Swaps in a minibinder against a Pseudovibrio ABM domain

The problem at this site is to cover a greasy patch while accommodating the polar groups around it. The target, an ABM domain-containing protein from Pseudovibrio, presents nonpolar side chains among lysines, serines and exposed backbone. The binder has 83 residues.

Target sequence: MTDQVIEIAPFHLSPDRSESELLEASERFQKEFLEEFDGFVRRSLVKHEDGAYADIVTWATGAASKAAVAAAGKHAAGQAYFSLLDVSKEHAPRKAGAMEFFSVVGTYG

Starting binder: SEEERKRYLNELLEAIMDRAREYHREGKIRRWQAVMIIGSAYMLMNDPNVTEEDVEELLEELEEIVEENEAEAEATGEPIAAQ

Modelled complex:
């Protein structure tokens, strides 16, 4: 039996980009890539009070999630989405044992 | 040891991410290309079955992106966008 996995992909927006640009590119990414990708189950785009975002994606299998990561950058909608993200060395570390709350800004599937 | 192997591979992956960031600052790769490489590196850091070949292939992919972008810039007469 194949077990589902949850991918948690945290990111920040590039300083010169807006949430409205993100939501537009996110809808395109969902419709043109994720929703059509074998093994996609559901996705929430969430926002932390500190301004960080995360994609929380449920995949039917770990193999599907790995295949999706490998394929997303080769799709125009993935490229448009990734072009909005900050590439700084710092990423948003999450502390073990601390409870964190995120607002949902997009729900898909 | 397995712990030493994993630490070594993670150090290589961090170096690849830093190189992608540097290439982006230099205008040699686009922002989405850097994001793709960095995301792949994190995926490999979380893969218990990662091999040295996997890490080497990621570095090769990054260098191929640089080469492809340079060819594109030469063919079009325009530099890669500084994003």
């Amino acid at each position: 039996m194949t077990d589902q996995v949850i991918e948690i992909a945290p990111f920040h927006l590039s300083p010169d980009r807006s949430e409205s640009e993100l939501l537009e590119a996110s809808e395109r990414f969902q419709k043109e890539f994720l929703e059509e990708f074998d093994g996609f189950v559901r996705r929430s785009l969430v926002k932390h009070e500190d301004g960080a975002y995360a994609d929380i994606v449920t995949w039917a299998t770990g193999a599907a999630s790995k295949a999706a990561v490998a394929a997303a950058g080769k799709h125009a909608a993935g490229q448009a989405y990734f072009s909005l993200l900050d590439v700084s060395k710092e990423h948003a570390p999450r502390k073990a044992g601390a409870m964190e709350f995120f607002s949902v800004v997009g729900t898909y599937g | 040891s397995e712990e030493e192997r994993k630490r070594y591979l993670n150090e290589l992956l961090e170096a690849i991410m830093d190189r992608a960031r540097e290439y982006h600052r230099e205008g040699k790769i686009r922002r989405w290309q850097a994001v793709m490489i960095i995301g792949s590196a994190y995926m490999l850091m979380n893969d218990p079955n990662v091999t040295e070949e996997d890490v080497e292939e990621l570095l090769e992919e990054l260098e191929e992106i640089v080469e492809e972008n340079e060819a594109e810039a030469e063919a079009t007469g325009e530099p890669i966008a500084a994003q």

The binder's second helix supplies most of the starting contacts: W32 and V35 lie against target F82, M36 against target G73, and M43 against target K66 and V69. From the first helix, R21 and H24 reach the target stretch around V87. All structures and outcomes here are computed, with a predicted interface rather than an assay deciding each verdict. Every swap is made in the binder, on the running best.

Variant 1. The modeled complex suggests that V35L greatly loosens binding. V35 sits in the second helix against target F82 and L85, and with leucine no reliable pose emerges. The space may be too snug for a longer branched side chain.

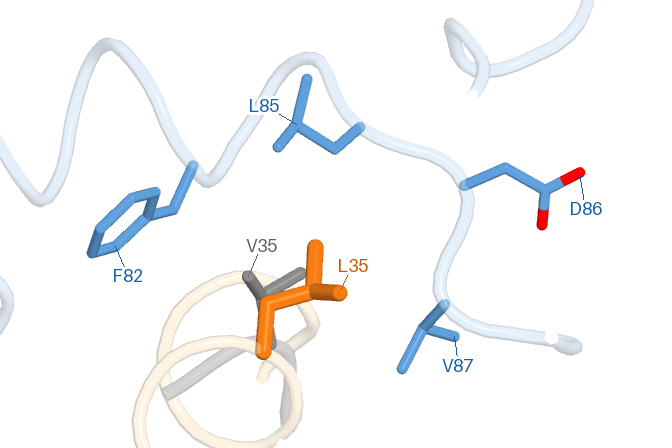
V35L near target F82, L85 and V87, with the old side chain gray, the new one orange and target residues blue. In every panel, a dashed line is a polar contact in that particular model; the text goes by what most predictions agree on, which may be fewer bonds.

Variant 2. With R21K+M36L, the complex is predicted to weaken. K21 forms a salt bridge with target E90 but gives up arginine's hydrogen bond to the V87 backbone and its packing on S88 and K89. L36 keeps target G73 and adds V69. The new contacts evidently fall short, though neither swap can be blamed alone.

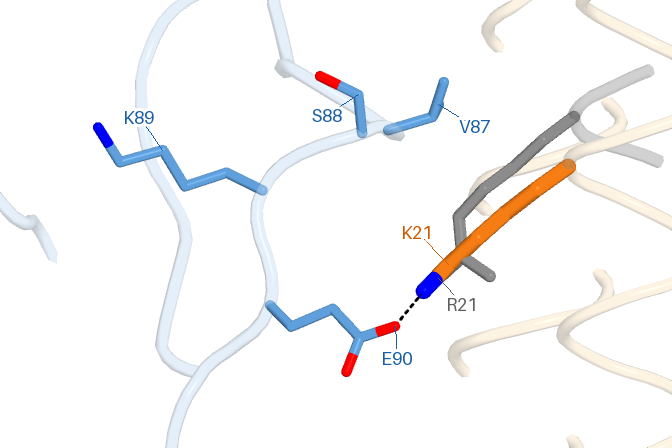
R21K beside target V87, S88, K89 and E90.

Variant 3. For R21F+Y42V, the computed verdict is an impaired binder. F21 lies along target V87, S88 and K89 but cannot donate the hydrogen bond to the backbone. In the second helix, Y42 only grazes target H91, whereas V42 meets M99. Either swap could be responsible.

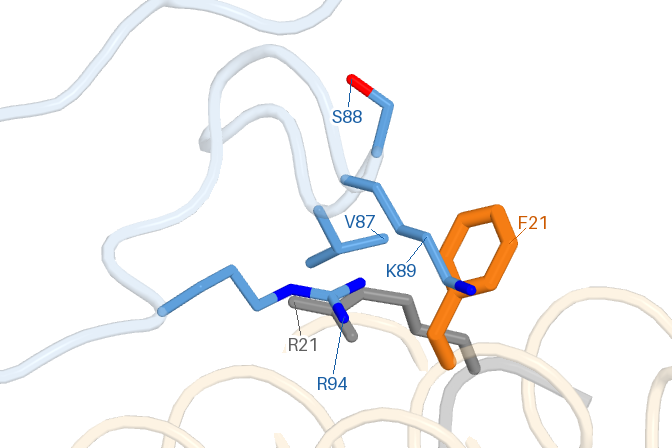
R21F beside target V87, S88, K89 and R94.

Variant 4. Carrying S40M, the binder is expected to bind more readily. Serine in the second helix hardly reaches target V69, while methionine covers V69 and A70, plausibly burying more nonpolar surface. Binder R31 also shifts its hydrogen bond from the backbone of target S83 to that of L85, and leaves the like-charged target R17. S40M joins the running best.

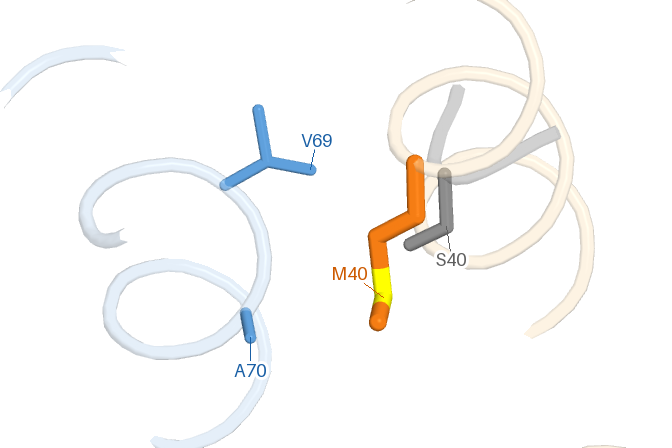
S40M next to target V69 and A70.

Variant 5. The A34M variant is predicted to be less able to bind. Methionine, like alanine, only brushes target V87. Binder V35 gains V87, but the first helix loses ground: H24 leaves V87, and D18 and R21 leave target K89. The added bulk may nudge that helix away.

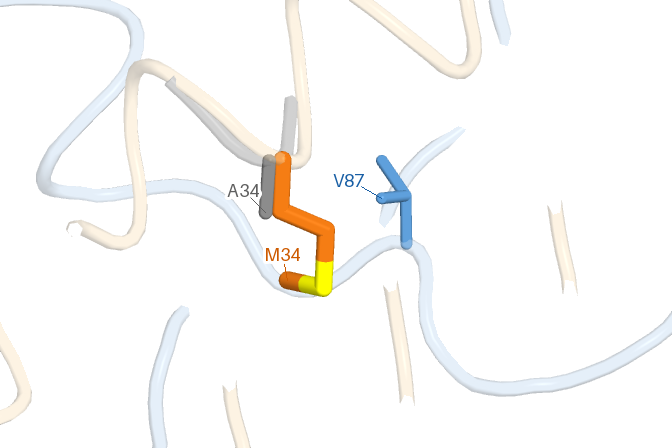
A34M near target V87.

Variant 6. Modeling suggests that Q83E leaves binding about the same. The binder's last residue scarcely meets target S83 in either form, so the new charge has little to act on. The swap is not kept.

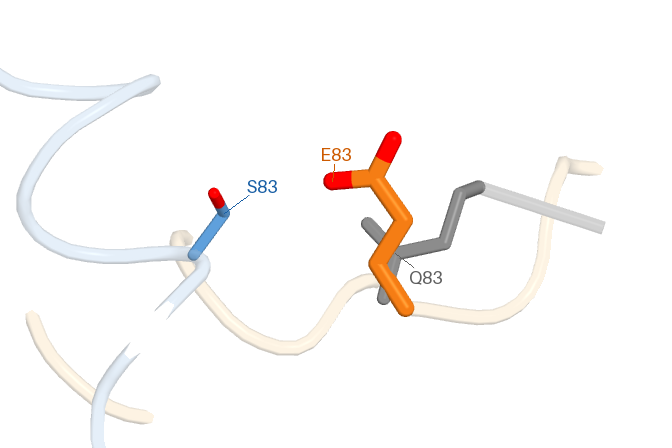
Q83E near target S83, with the old binder laid onto the new pose.

Variant 7. Owing to V35E, the modeled complex weakens sharply, and no dependable pose remains. A carboxylate against target F82 and L85 would be costly to strip of water. Together with leucine, this suggests that position 35 is sensitive to both size and polarity.

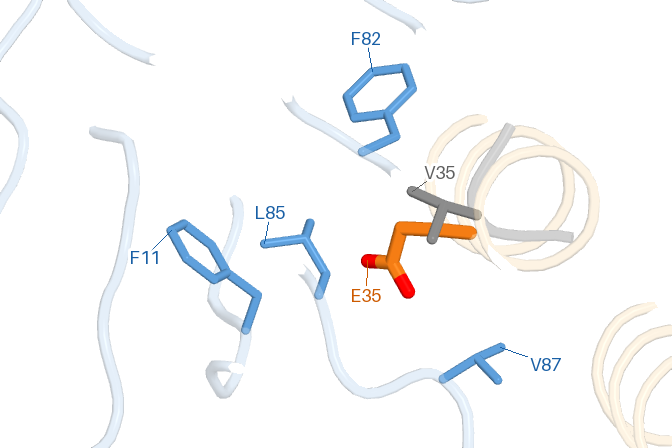
V35E among target F11, F82, L85 and V87.

Variant 8. The predicted verdict on W32Y is an improved binder. Tryptophan spans target G73, Q79, F82 and S83, while tyrosine keeps just Q79 and F82. Binder H24 leaves target V87, and E61 in the third helix gains a salt bridge with target K74. The smaller ring may let the binder settle differently. W32Y is carried forward.

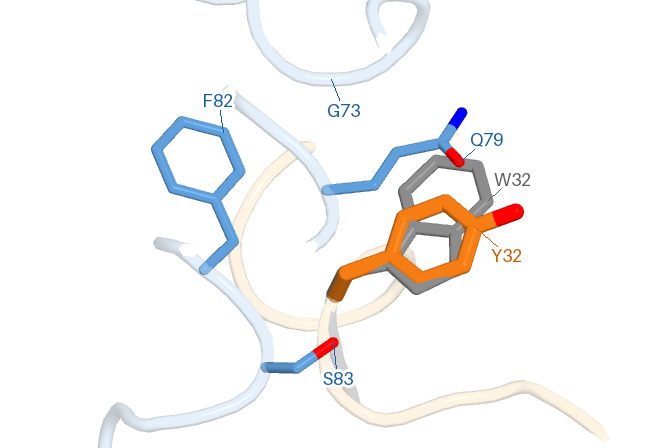
W32Y against target G73, Q79, F82 and S83.

Variant 9. With R31Y, the binder is expected to bind far less readily. Tyrosine retains arginine's packing on target S83 and its hydrogen bond to the L85 backbone, and adds packing on L85 and V87. These contacts do not explain the drop; losing a flexible, positive side chain may matter.

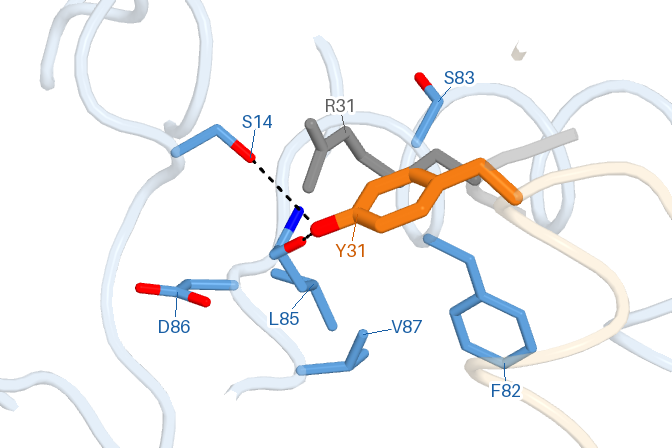
R31Y beside target S14, S83, L85 and V87.

Variant 10. The M17I+Y32W variant is computed to be less able to bind. Position 17, in the first helix, has no lasting target contact either way. W32 regains target S83, but binder M36 loses A70, M40 loses V69 and A70, and R31 again approaches target R17. This fits the earlier preference for tyrosine, although M17I may contribute.

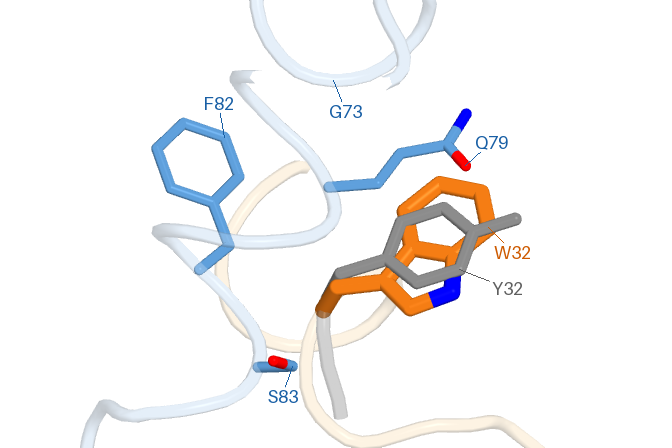
Y32W against target G73, Q79, F82 and S83.

Variant 11. The modeled complex suggests that Y32N+M36N makes little difference to binding. N32 holds target Q79 and F82 and adds S83, while N36 holds G73 and F82 but drops A70. Binder M40 loses its packing and E61 its salt bridge. The contacts leave this tolerance unexplained, and neither swap is kept.

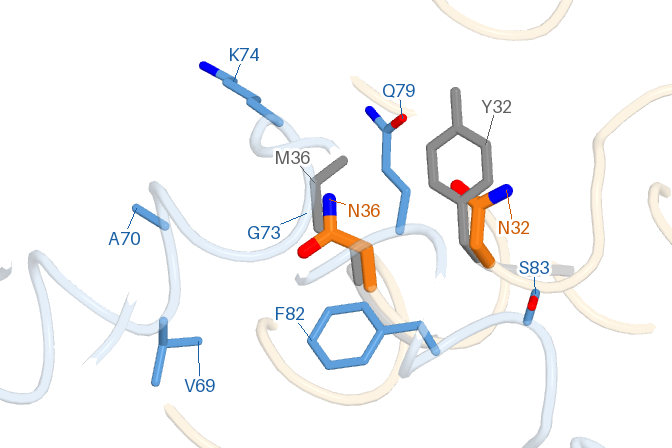
M36N and Y32N near target A70, G73, Q79, F82 and S83.

Variant 12. With R21S, the complex is predicted to hold much as before. Serine loses the packing along target V87, S88 and K89 but keeps the hydrogen bond to the V87 backbone, and binder D18 gains a salt bridge with target R94. That hydrogen bond, absent with K21 and F21, may matter more than length, though both came with second swaps. The running best keeps R21.

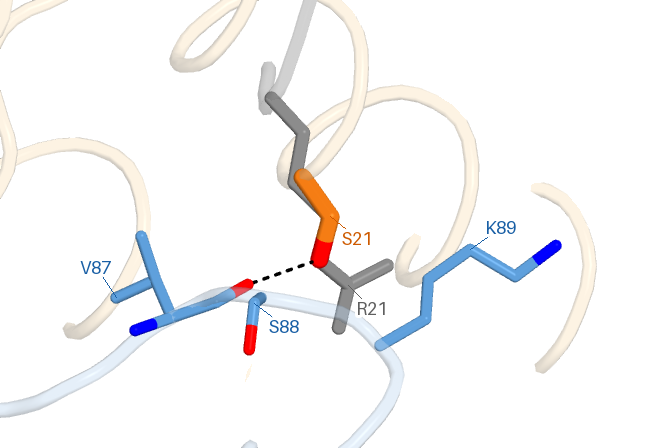
R21S beside target V87, S88 and K89.

Variant 13. For N46D+I80P, the computed verdict is a severely impaired binder, with no trustworthy pose. Neither N46, in the second helix, nor I80, in a loop, steadily touches the target beforehand. The new charge or proline's restricted backbone might disturb the binder itself, but the contacts cannot say.

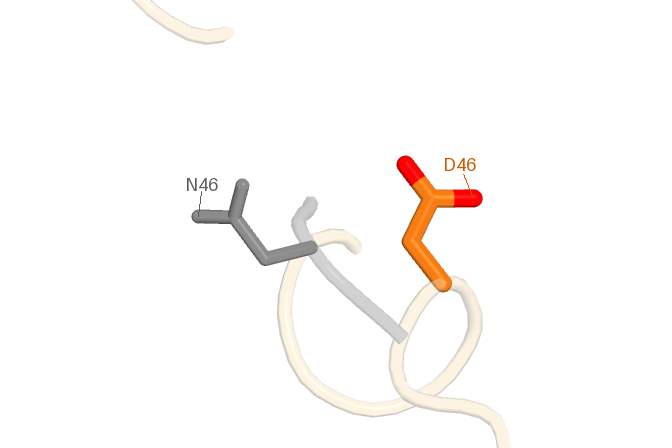
N46D with the variant laid onto the earlier design's pose and no target residue close enough to draw.

Variant 14. Bearing R31K, the binder is expected to bind about as before. Lysine stays against target S83 and hydrogen-bonds to S14 in place of the L85 backbone. A long, positive side chain seems to matter more than its exact partner. R31 stays.

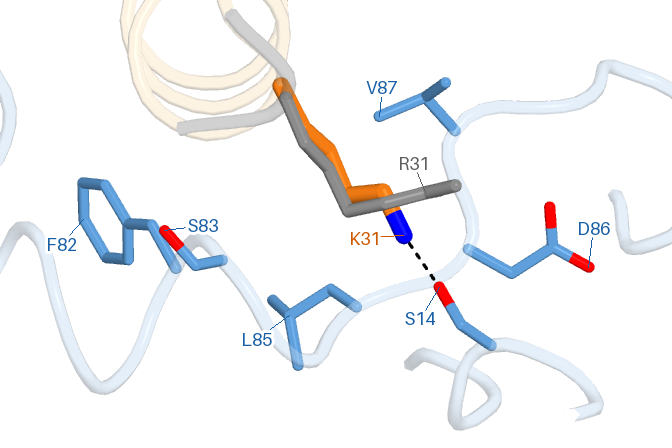
R31K beside target S14, S83 and L85.

Variant 15. The G39R+Y42A variant is predicted to be better able to bind. G39, in the second helix, only skims target V69; arginine lays its chain on F82 and forms a salt bridge with E90. A42 just grazes target H91, where tyrosine had no stable contact. Binder M17 gains H91, R21 moves its hydrogen bond from the V87 backbone to that of E90, and M40 loses V69. Arginine suits a nonpolar ring beside an acid, and alanine may make room, but their contributions cannot be separated. Both enter the running best.

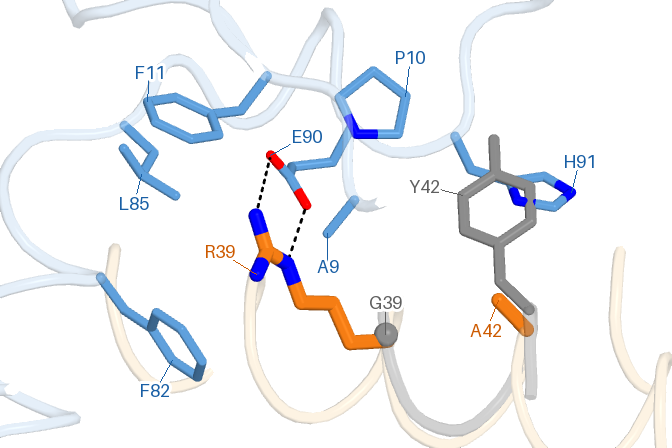
G39R and Y42A near target F11, F82, L85, E90 and H91.

Variant 16. Modeling suggests that Y32W now leaves binding essentially unchanged. Both rings rest on target Q79 and F82, and binder M36 slips off target K74. Tyrosine's earlier edge apparently depends on the surrounding residues. Y32 stays.

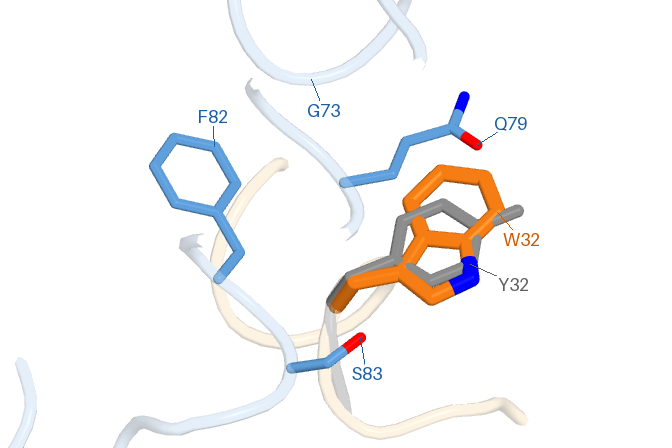
Y32W alongside target G73, Q79, F82 and S83.

Variant 17. Owing to Y32L, the modeled complex weakens greatly. Leucine still touches target Q79 and F82, but binder M17 leaves H91, R31 leaves S83, and R21's hydrogen bond returns from E90 to V87. Tyrosine, tryptophan and asparagine all have flat groups that can hydrogen-bond; lacking one, leucine may seat the helix differently.

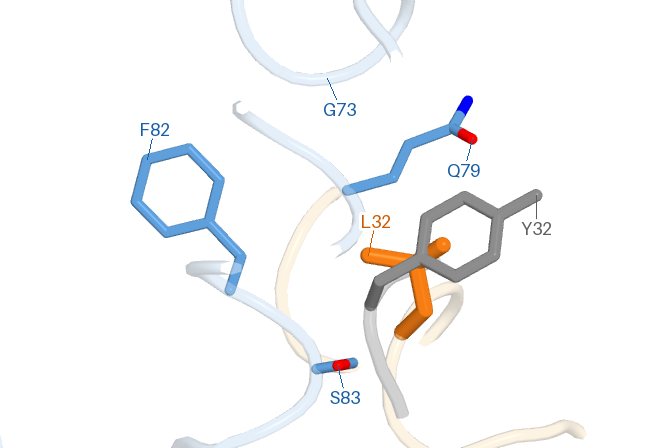
Y32L alongside target G73, Q79, F82 and S83.

Variant 18. The predicted verdict on M43R is an impaired binder. Arginine keeps methionine's contact with target K66 and hydrogen-bonds to S65 and the G62 backbone, but gives up V69. The new bonds probably do not repay lost nonpolar packing and a positive charge beside a lysine.

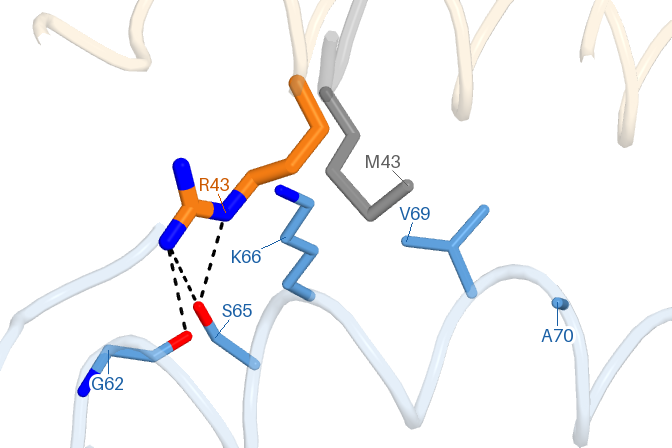
M43R near target G62, S65, K66 and V69.

Variant 19. With R31F, the binder is expected to bind far less readily. Phenylalanine keeps target S83 but loses V87 and the hydrogen bond to the L85 backbone, while binder M17, R21 and H24 also shed contacts. Since tyrosine keeps that bond and also fares badly, ring shape or lost charge is the likelier cause.

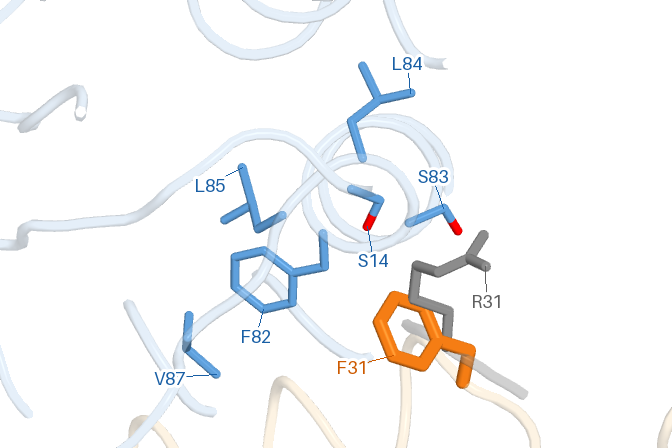
R31F beside target S14, S83, L85 and V87.

The best design overall is variant 15, carrying W32Y+G39R+S40M+Y42A. It has a confidently modeled interface and is predicted to bind far better than the start.

Final binder: SEEERKRYLNELLEAIMDRAREYHREGKIRRYQAVMIIRMAAMLMNDPNVTEEDVEELLEELEEIVEENEAEAEATGEPIAAQ

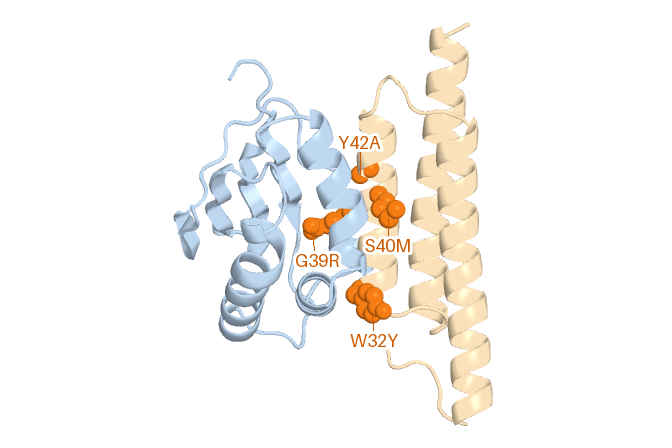
The final complex, with the target pale blue, the binder pale orange and side chains that differ from the start as orange spheres.

The predictions favor a binder helix laid across target F82, with valine at 35 against F82 and L85, tyrosine or tryptophan at 32 against Q79 and F82, and arginine or lysine at 31 beside S83. They favor arginine at 39 reaching target E90, tested only together with alanine at 42, and methionine at 43 on target K66 and V69. Methionine at 40 helps when introduced, although it is not among the final design's main contacts. At the edges, a hydrogen-bonding residue at 21 meets the target backbone, and binder D47 and E61 pair with target K66 and K74, though those acids are untested.

The predictions argue against leucine or glutamate at 35, aromatic rings at 31, leucine at 32, methionine at 34, arginine at 43 and the N46D+I80P pair. Extra contacts alone are a poor guide: this target appears to want snug nonpolar packing at the center and flexible polar side chains around it.